User: The target is a TetR family transcriptional regulator from Actinomycetes.

Target sequence: MSERIIPDPEPDPYEDVSAALRDEFSEVHPATTVTRCIEAAHYGALEVTGHAHPGLVERIARKHLEVLALVASERG

Starting nanobody, numbered sequentially: EVQLVESGGGVVQPGGSLRLSCAASGFAFRTNQMYWYRQAAGIERELIASISSFGTKDYVKSVKGRFTISRDNSENTMYLQMNSLRAEDTGLYYCAKDALGPFPIDPSNPSGMDYWGQGTLVTVSS

Modelled complex:
């Protein structure tokens, strides 16, 4: 009769990056889109360099968000 | 082979609760952002909630405060706890994922998703 309480995962290493990008793109992208771009940037950086850190991930994710904004404006 | 299987749908009265599950297999669940969409009759599928591999949860305005997304990486399962259900929540509920390719994806557009479950029906009626 034992219940193992699994500790919560480590804090989100991109909490500050997410807040900054959500603010920067607040009139253009929903939060889910920002989160997706950060996740893609994280795993992409790991694949290419073996490392991911907030500065690199922010730069990559911002580029993705800019591309998505451009594509959306051209539909209009 | 990627498989997503939803369950937990049913008939419930307004104000009631349901918990949906999405059992995942055939991919590295832990490293994938996962999504819930819903589709009412005559309407395109709409994104309602997402959960990142880091546990970041995002919701659309119409469900925020009533629905809670969660994941259990040891069971390869995502959940959607739906409380305070309303008639307008009636529809087919799908879990989905994109392939996490090198190009940016906008999850608010369902065409960006590469894999879908078959859906589980939620009916909110008196």
């Amino acid at each position: 009769m034992s219940e193992r309480i699994i500790p919560d995962p480590e804090p989100d290493p991109y909490e500050d990056v997410s807040a900054a990008l959500r603010d920067e793109f607040s009139e253009v992208h929903p939060a889910t889109t920002v989160t997706r771009c950060i996740e893609a940037a994280h795993y992409g950086a790991l694949e290419v360099t073996g490392h991911a850190h907030p500065g690199l991930v922010e730069r990559i994710a911002r580029k993705h968000l800019e591309v998505l904004a451009l594509v959306a404006s051209e539909r209009g | 082979e990627v498989q997503l299987v939803e369950s937990g749908g049913g008939v419930v009265q307004p104000g009631g609760s349901l918990r949906l599950s999405c059992a995942a297999s055939g991919f590295a669940f832990r490293t994938n952002q996962m999504y819930w969409y819903r589709q009412a009759a005559g309407i395109e599928r709409e994104l309602i909630a997402s959960i990142s591999s880091f546990g970041t949860k995002d919701y659309v305005k119409s469900v925020k405060g009533r629905f809670t997304i969660s994941r259990d990486n040891s069971e390869n399962t995502m959940y959607l706890q739906m409380n305070s259900l309303r008639a307008e929540d009636t529809g087919l509920y799908y879990c989905a994922k994109d392939a996490l390719g090198p190009f940016p994806i906008d999850p608010s557009n369902p065409s960006g998703m590469d894999y879908w479950g078959q859906g589980t029906l939620v009916t909110v009626s008196s």

All structures and effects on binding here are computed, not measured.

The first mutant is T31S/Q33Y, in CDR1. Binder T31 rests against target Y43, while Q33 contacts target R36 and makes a backbone hydrogen bond with E39. Is predicted binding preserved, improved or reduced?

Model: Greatly reduced. No reliable bound pose emerges. Tyrosine may be too bulky there, but the swaps' effects cannot be separated. The starting design remains the incumbent, the best so far.

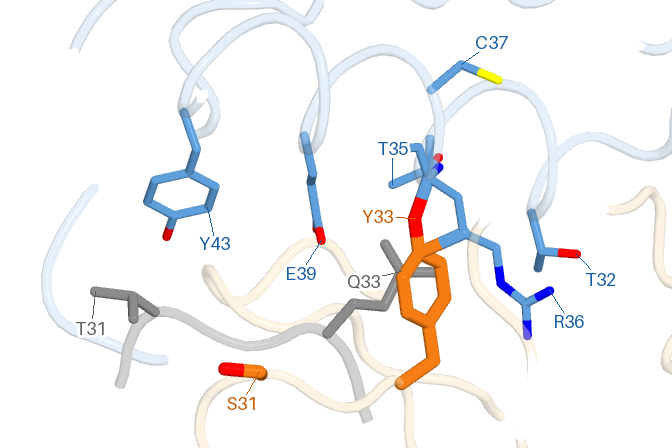
T31S/Q33Y near target R36, E39 and Y43, with old side chains gray, new ones orange and target residues blue. Dashes in these pictures mark polar contacts in a single prediction; the text counts only contacts that most of the models share.

User: T31M/S108H changes that same neighbor of target Y43, plus a CDR3 serine that grazes target P30 and T33. Does it leave predicted binding unchanged?

Model: No, it goes down. The model cannot place the nanobody with confidence. Either larger side chain might crowd the interface.

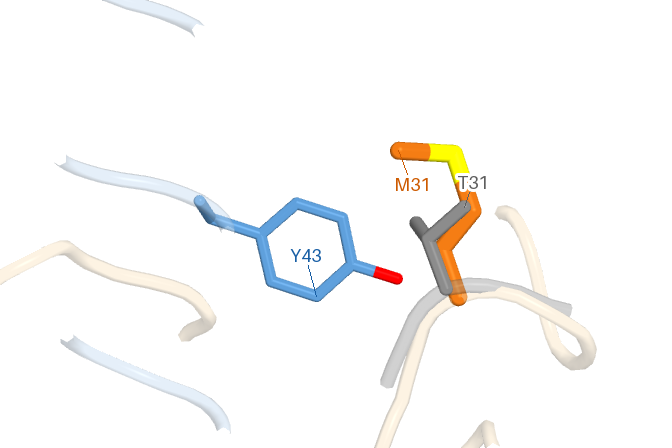
T31M beside target Y43.

User: F54T removes a CDR2 ring lying against target P13, Y14 and H42. Is this mutant predicted to bind more tightly than the incumbent?

Model: No, far more weakly, with no dependable pose. Small, polar threonine probably cannot cover those target rings as phenylalanine does.

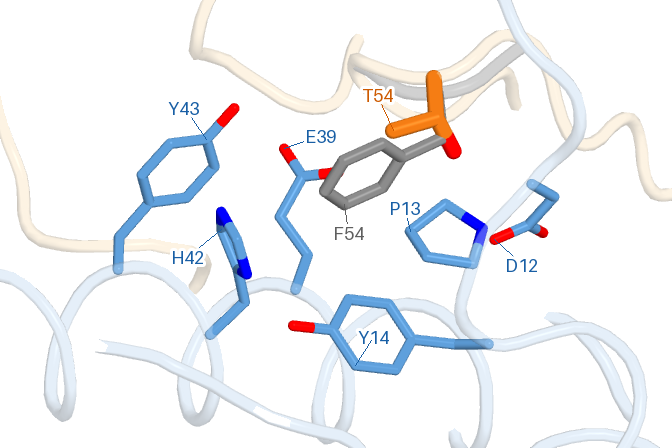
F54T laid onto the incumbent's pose, near target P13, Y14 and H42.

User: Q33D/I105W replaces residues in CDR1 and CDR3 that both lean on target R36. What happens to predicted binding?

Model: It falls sharply, and the pose is uncertain. Aspartate might be repelled by target E39, or tryptophan might not fit beside R36.

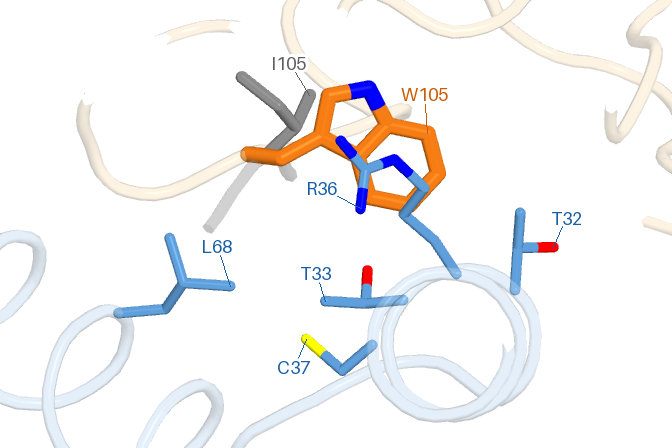
I105W laid onto the incumbent's pose, near target T33, R36 and L68.

User: Does Q33A alone, trimming the glutamine beside target R36 and E39, leave predicted binding unchanged?

Model: No, it goes up, making this the incumbent. A33 only brushes target E39, but binder G101 and F103 gain backbone hydrogen bonds with target R36. Binder D98 loses its packing against R36, and P104 its contact with target V67. Removing glutamine may let the arginine settle against the CDR3 backbone.

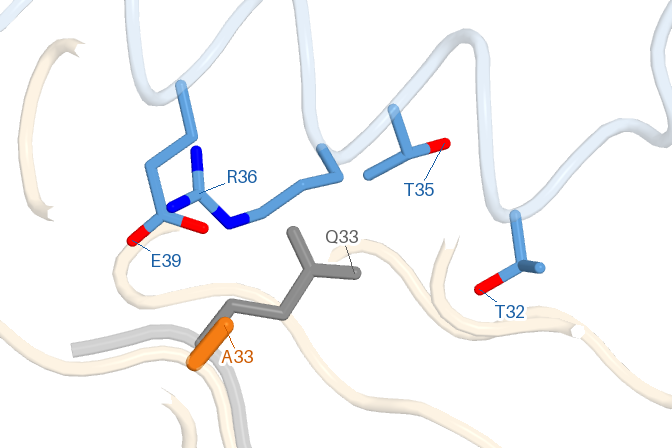
Q33A near target R36 and E39.

User: Next is D58S/D98T. In CDR2, D58 forms a salt bridge with target R22, contacts A31 and T32, and hydrogen-bonds to T35. In CDR3, D98 pairs with target R36. Is tighter binding expected?

Model: No, much weaker binding is predicted, without a credible pose. Leaving both arginines without their acidic partners is the likely cause, though each swap's share is unknown.

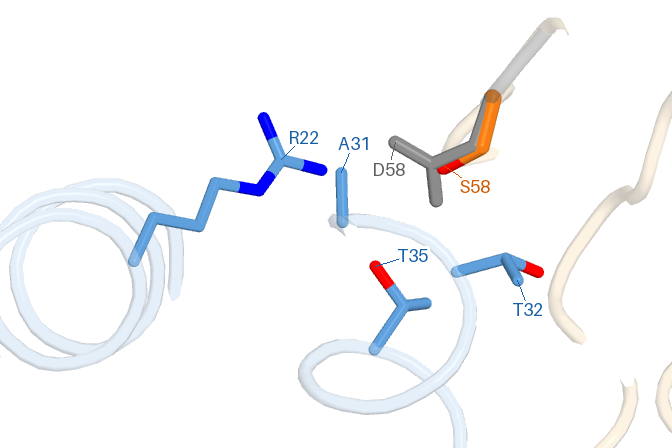
D58S laid onto the incumbent's pose, near target R22, A31, T32 and T35.

User: In Y35H/S53T, binder Y35 skims target T32 and R36, while S53 in CDR2 hydrogen-bonds to target E39 and Y43. Is modelled binding preserved, improved or reduced?

Model: Strongly reduced, and no trustworthy complex forms. Threonine's extra methyl could disturb the serine's hydrogen-bond geometry, but the histidine may also contribute.

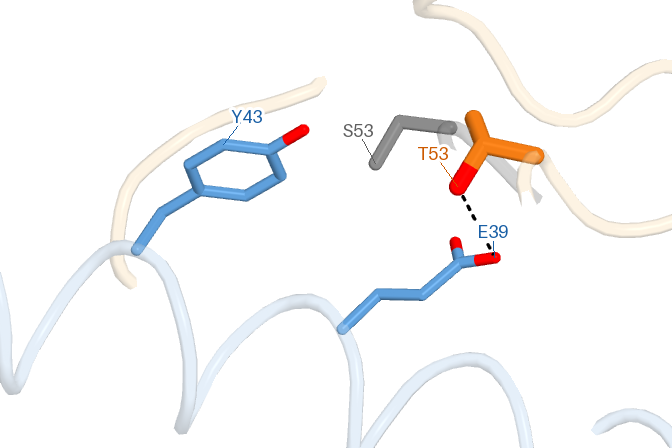
S53T beside target E39 and Y43.

User: F103V/I105F alters CDR3, where F103 has a backbone hydrogen bond with target R36 and I105 lies against it. Does predicted binding stay the same?

Model: No, it drops. V103 keeps the hydrogen bond and F105 still meets the arginine, so the contacts do not explain the loss.

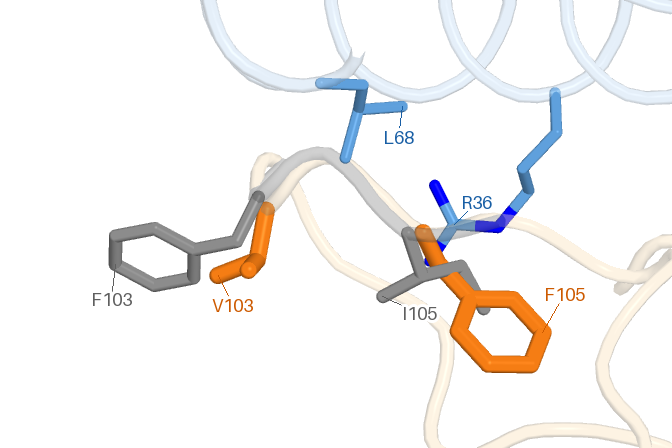
F103V/I105F with target R36 and L68.

User: Binder F54 now contacts target Y14, E39 and H42. Does F54L bind more tightly in the model?

Model: No, predicted binding is far weaker. Leucine reaches Y14 and H42 but not E39. Binder G101 and F103 also lose their bonds to target R36, and P107 leaves target T32. With threonine also disfavored, this patch seems to need a broad aromatic face, beyond mere hydrophobicity.

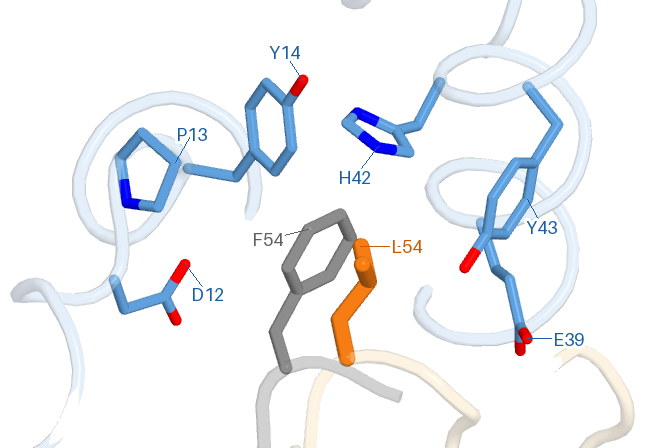
F54L near target Y14, E39 and H42.

User: A28T/A33M changes CDR1, where A28 has no consistent target contact and A33 just reaches target E39. How does predicted binding respond?

Model: It improves, and both swaps join the incumbent. M33 lies along target T35, R36 and E39, with a backbone hydrogen bond to E39, although binder G101 loses its bond to R36. T28 still has no steady contact. Flexible, uncharged methionine plausibly fills the space along this helix, but its effect is not isolated.

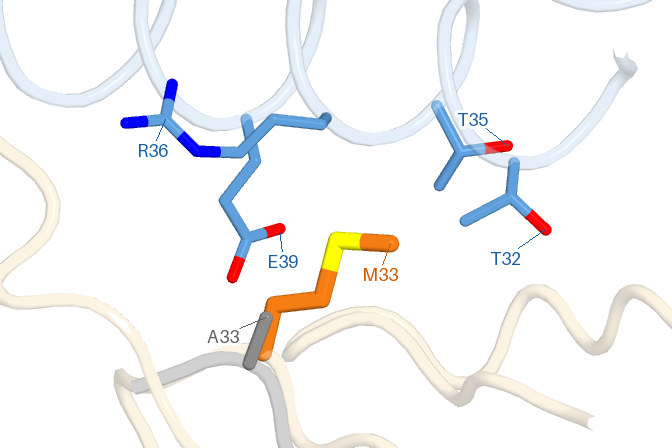
A33M near target T35, R36 and E39.

User: Binder R30 grazes target Y43. Does R30K leave predicted binding unchanged?

Model: Yes, essentially. Lysine keeps the charge and the same marginal contact, which probably matters little. The incumbent stays.

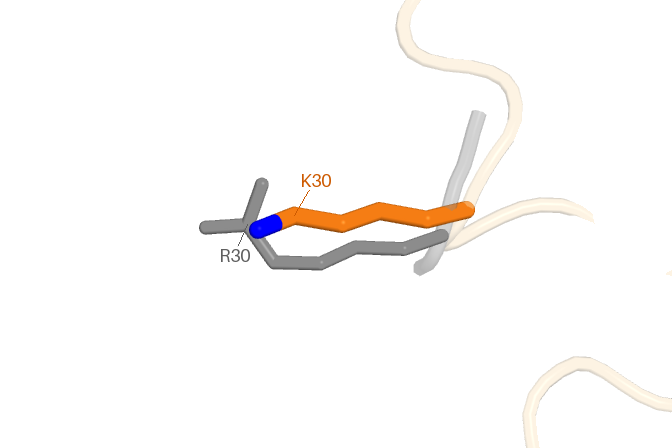
R30K, with no target residue close enough to draw.

User: In N32S/F103L, binder N32 lightly touches target E39, and F103 now only skims target R36. Is this mutant predicted to bind more tightly?

Model: Yes, and it becomes the incumbent. Both new residues remain peripheral, while binder P104 regains target V67. CDR3 may sit better, which would be an indirect effect.

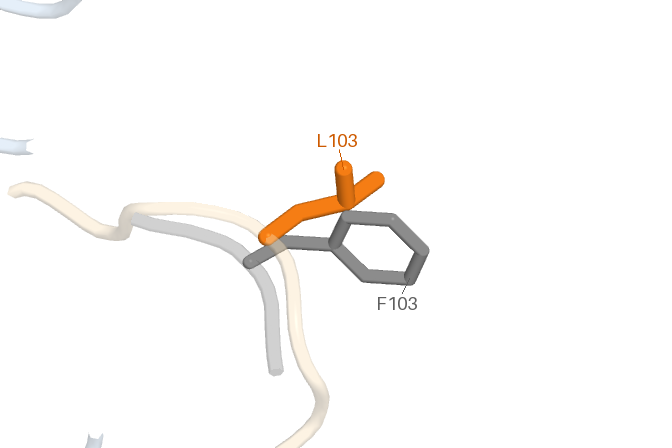
F103L, with no target residue close enough to draw.

User: P102T/L103E replaces CDR3 residues with faint contacts to target H64 and R36, respectively. Is predicted binding preserved, improved or reduced?

Model: Preserved, so the incumbent stands. T102 meets target Y43 and G44, and E103 makes a backbone hydrogen bond with target R36. However, binder M33 loses packing against target E39, and L100 against target A40 and Y43. Gains and losses appear to cancel.

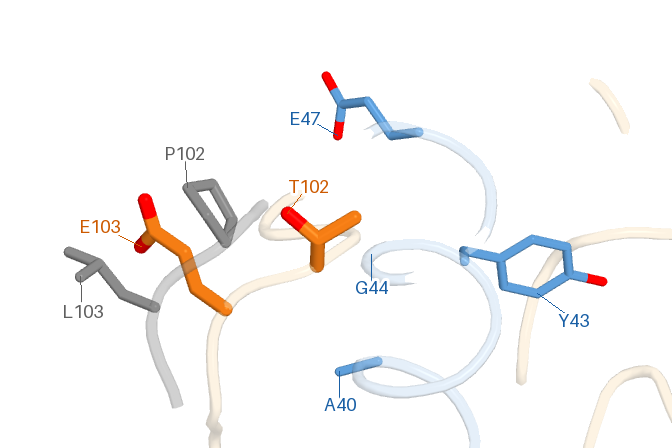
P102T/L103E near target A40, Y43 and G44.

User: S32N/S108G restores asparagine near target E39 and removes the serine grazing target P30 and T33. Is predicted binding unchanged?

Model: Yes, about the same, and neither swap is kept. N32 brushes target E39, G108 has no stable contact, and binder D106 loses packing against target T33. Tolerance of asparagine hints that F103L drove the earlier gain.

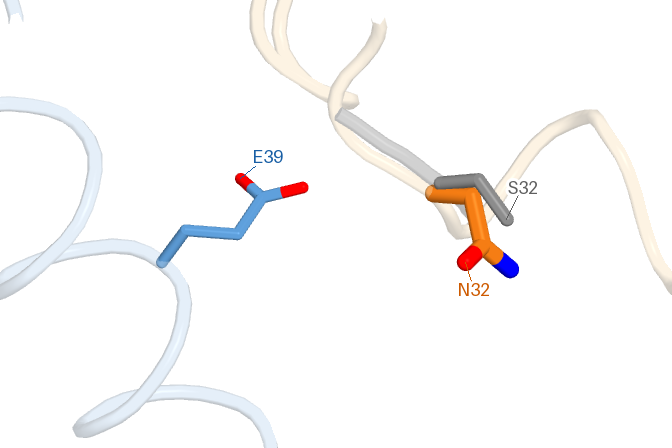
S32N beside target E39.

User: M33E replaces the methionine lying along target T35, R36 and E39. Is it expected to bind more tightly than the incumbent?

Model: No, far more weakly, with no convincing pose. A partly buried negative charge beside target E39 probably costs more than pairing with R36 could repay. That also fits the mutant containing Q33D.

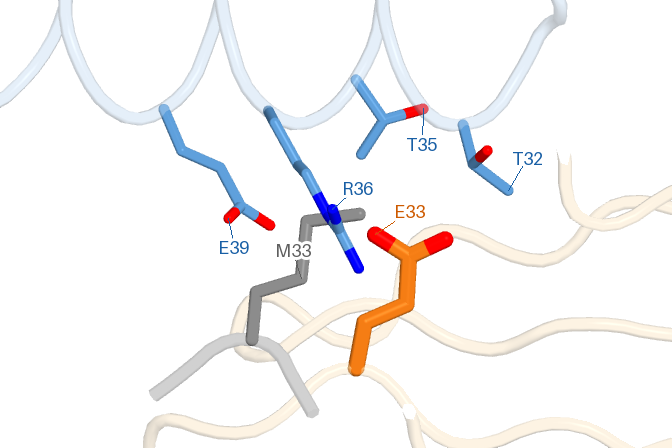
M33E near target T35, R36 and E39.

User: What does S108G alone, at the fringe by target P30 and T33, do to predicted binding?

Model: It preserves it, and the incumbent stays. Again glycine makes no lasting contact and binder D106 loses packing against target T33, suggesting that the serine is dispensable.

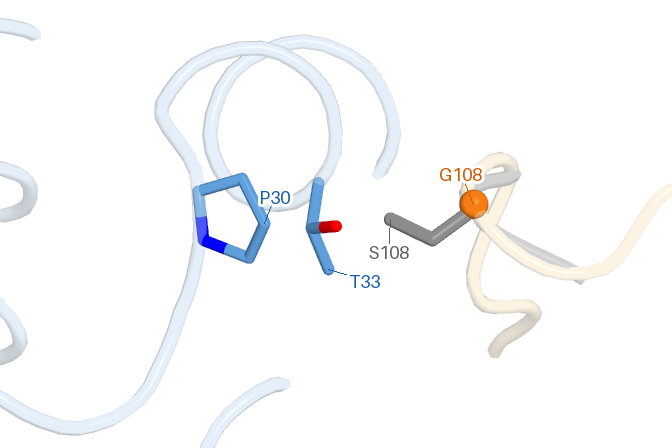
S108G near target P30 and T33.

User: In T56H/P104F, T56 in CDR2 hydrogen-bonds to target D12 and touches T35, while P104 in CDR3 nestles against target H64, V67 and L68. Does predicted binding hold steady?

Model: No, it falls steeply. H56 keeps target T35 but bonds to R22 instead of D12, F104 misses target V67, and binder D106 loses packing against target T33. Both sites may prefer compact residues, and proline may shape the loop, but neither swap is tested alone.

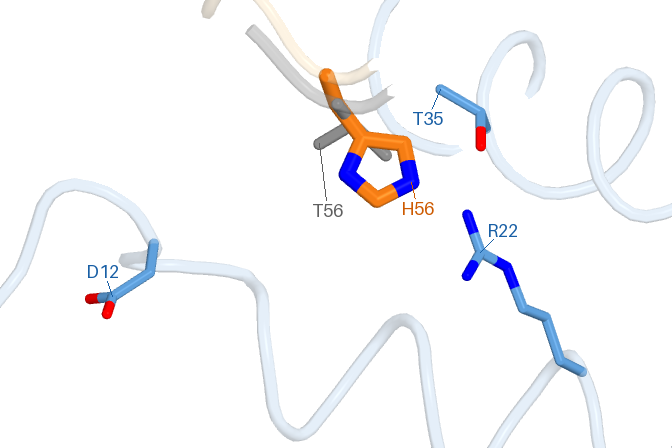
T56H near target D12, R22 and T35.

User: Which design is best overall?

Model: The incumbent, carrying A28T/N32S/Q33M/F103L, is predicted to bind far better than the start, with a confidently modelled interface.

Its sequence: EVQLVESGGGVVQPGGSLRLSCAASGFTFRTSMMYWYRQAAGIERELIASISSFGTKDYVKSVKGRFTISRDNSENTMYLQMNSLRAEDTGLYYCAKDALGPLPIDPSNPSGMDYWGQGTLVTVSS

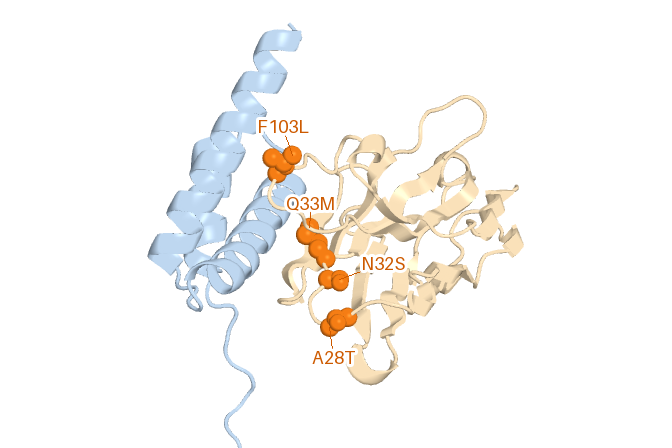
The final complex, with the target pale blue, the binder pale orange and side chains that differ from the start as orange spheres.

User: What does this target want from a binder?

Model: The predictions favor a binder that covers the target's helical face from T32 to Y43. The clearest evidence supports aromatic F54 against target P13, Y14 and H42, and a nonpolar residue at binder position 33: alanine beats glutamine, and the best design has methionine.

They also favor keeping binder D58 and D98 opposite target R22 and R36, the small hydroxyl residues S53 and T56 for hydrogen bonds, and L100, P104, I105 and P107 for nonpolar CDR3 packing. That advice rests on modelled contacts and paired swaps. Binder positions 30, 32 and 108 tolerate modest changes.

The changes to avoid, by these predictions, are an acid at 33, loss of the ring at 54, removal of both salt bridges, and probably bulky rings at 33, 56, 104 or 105.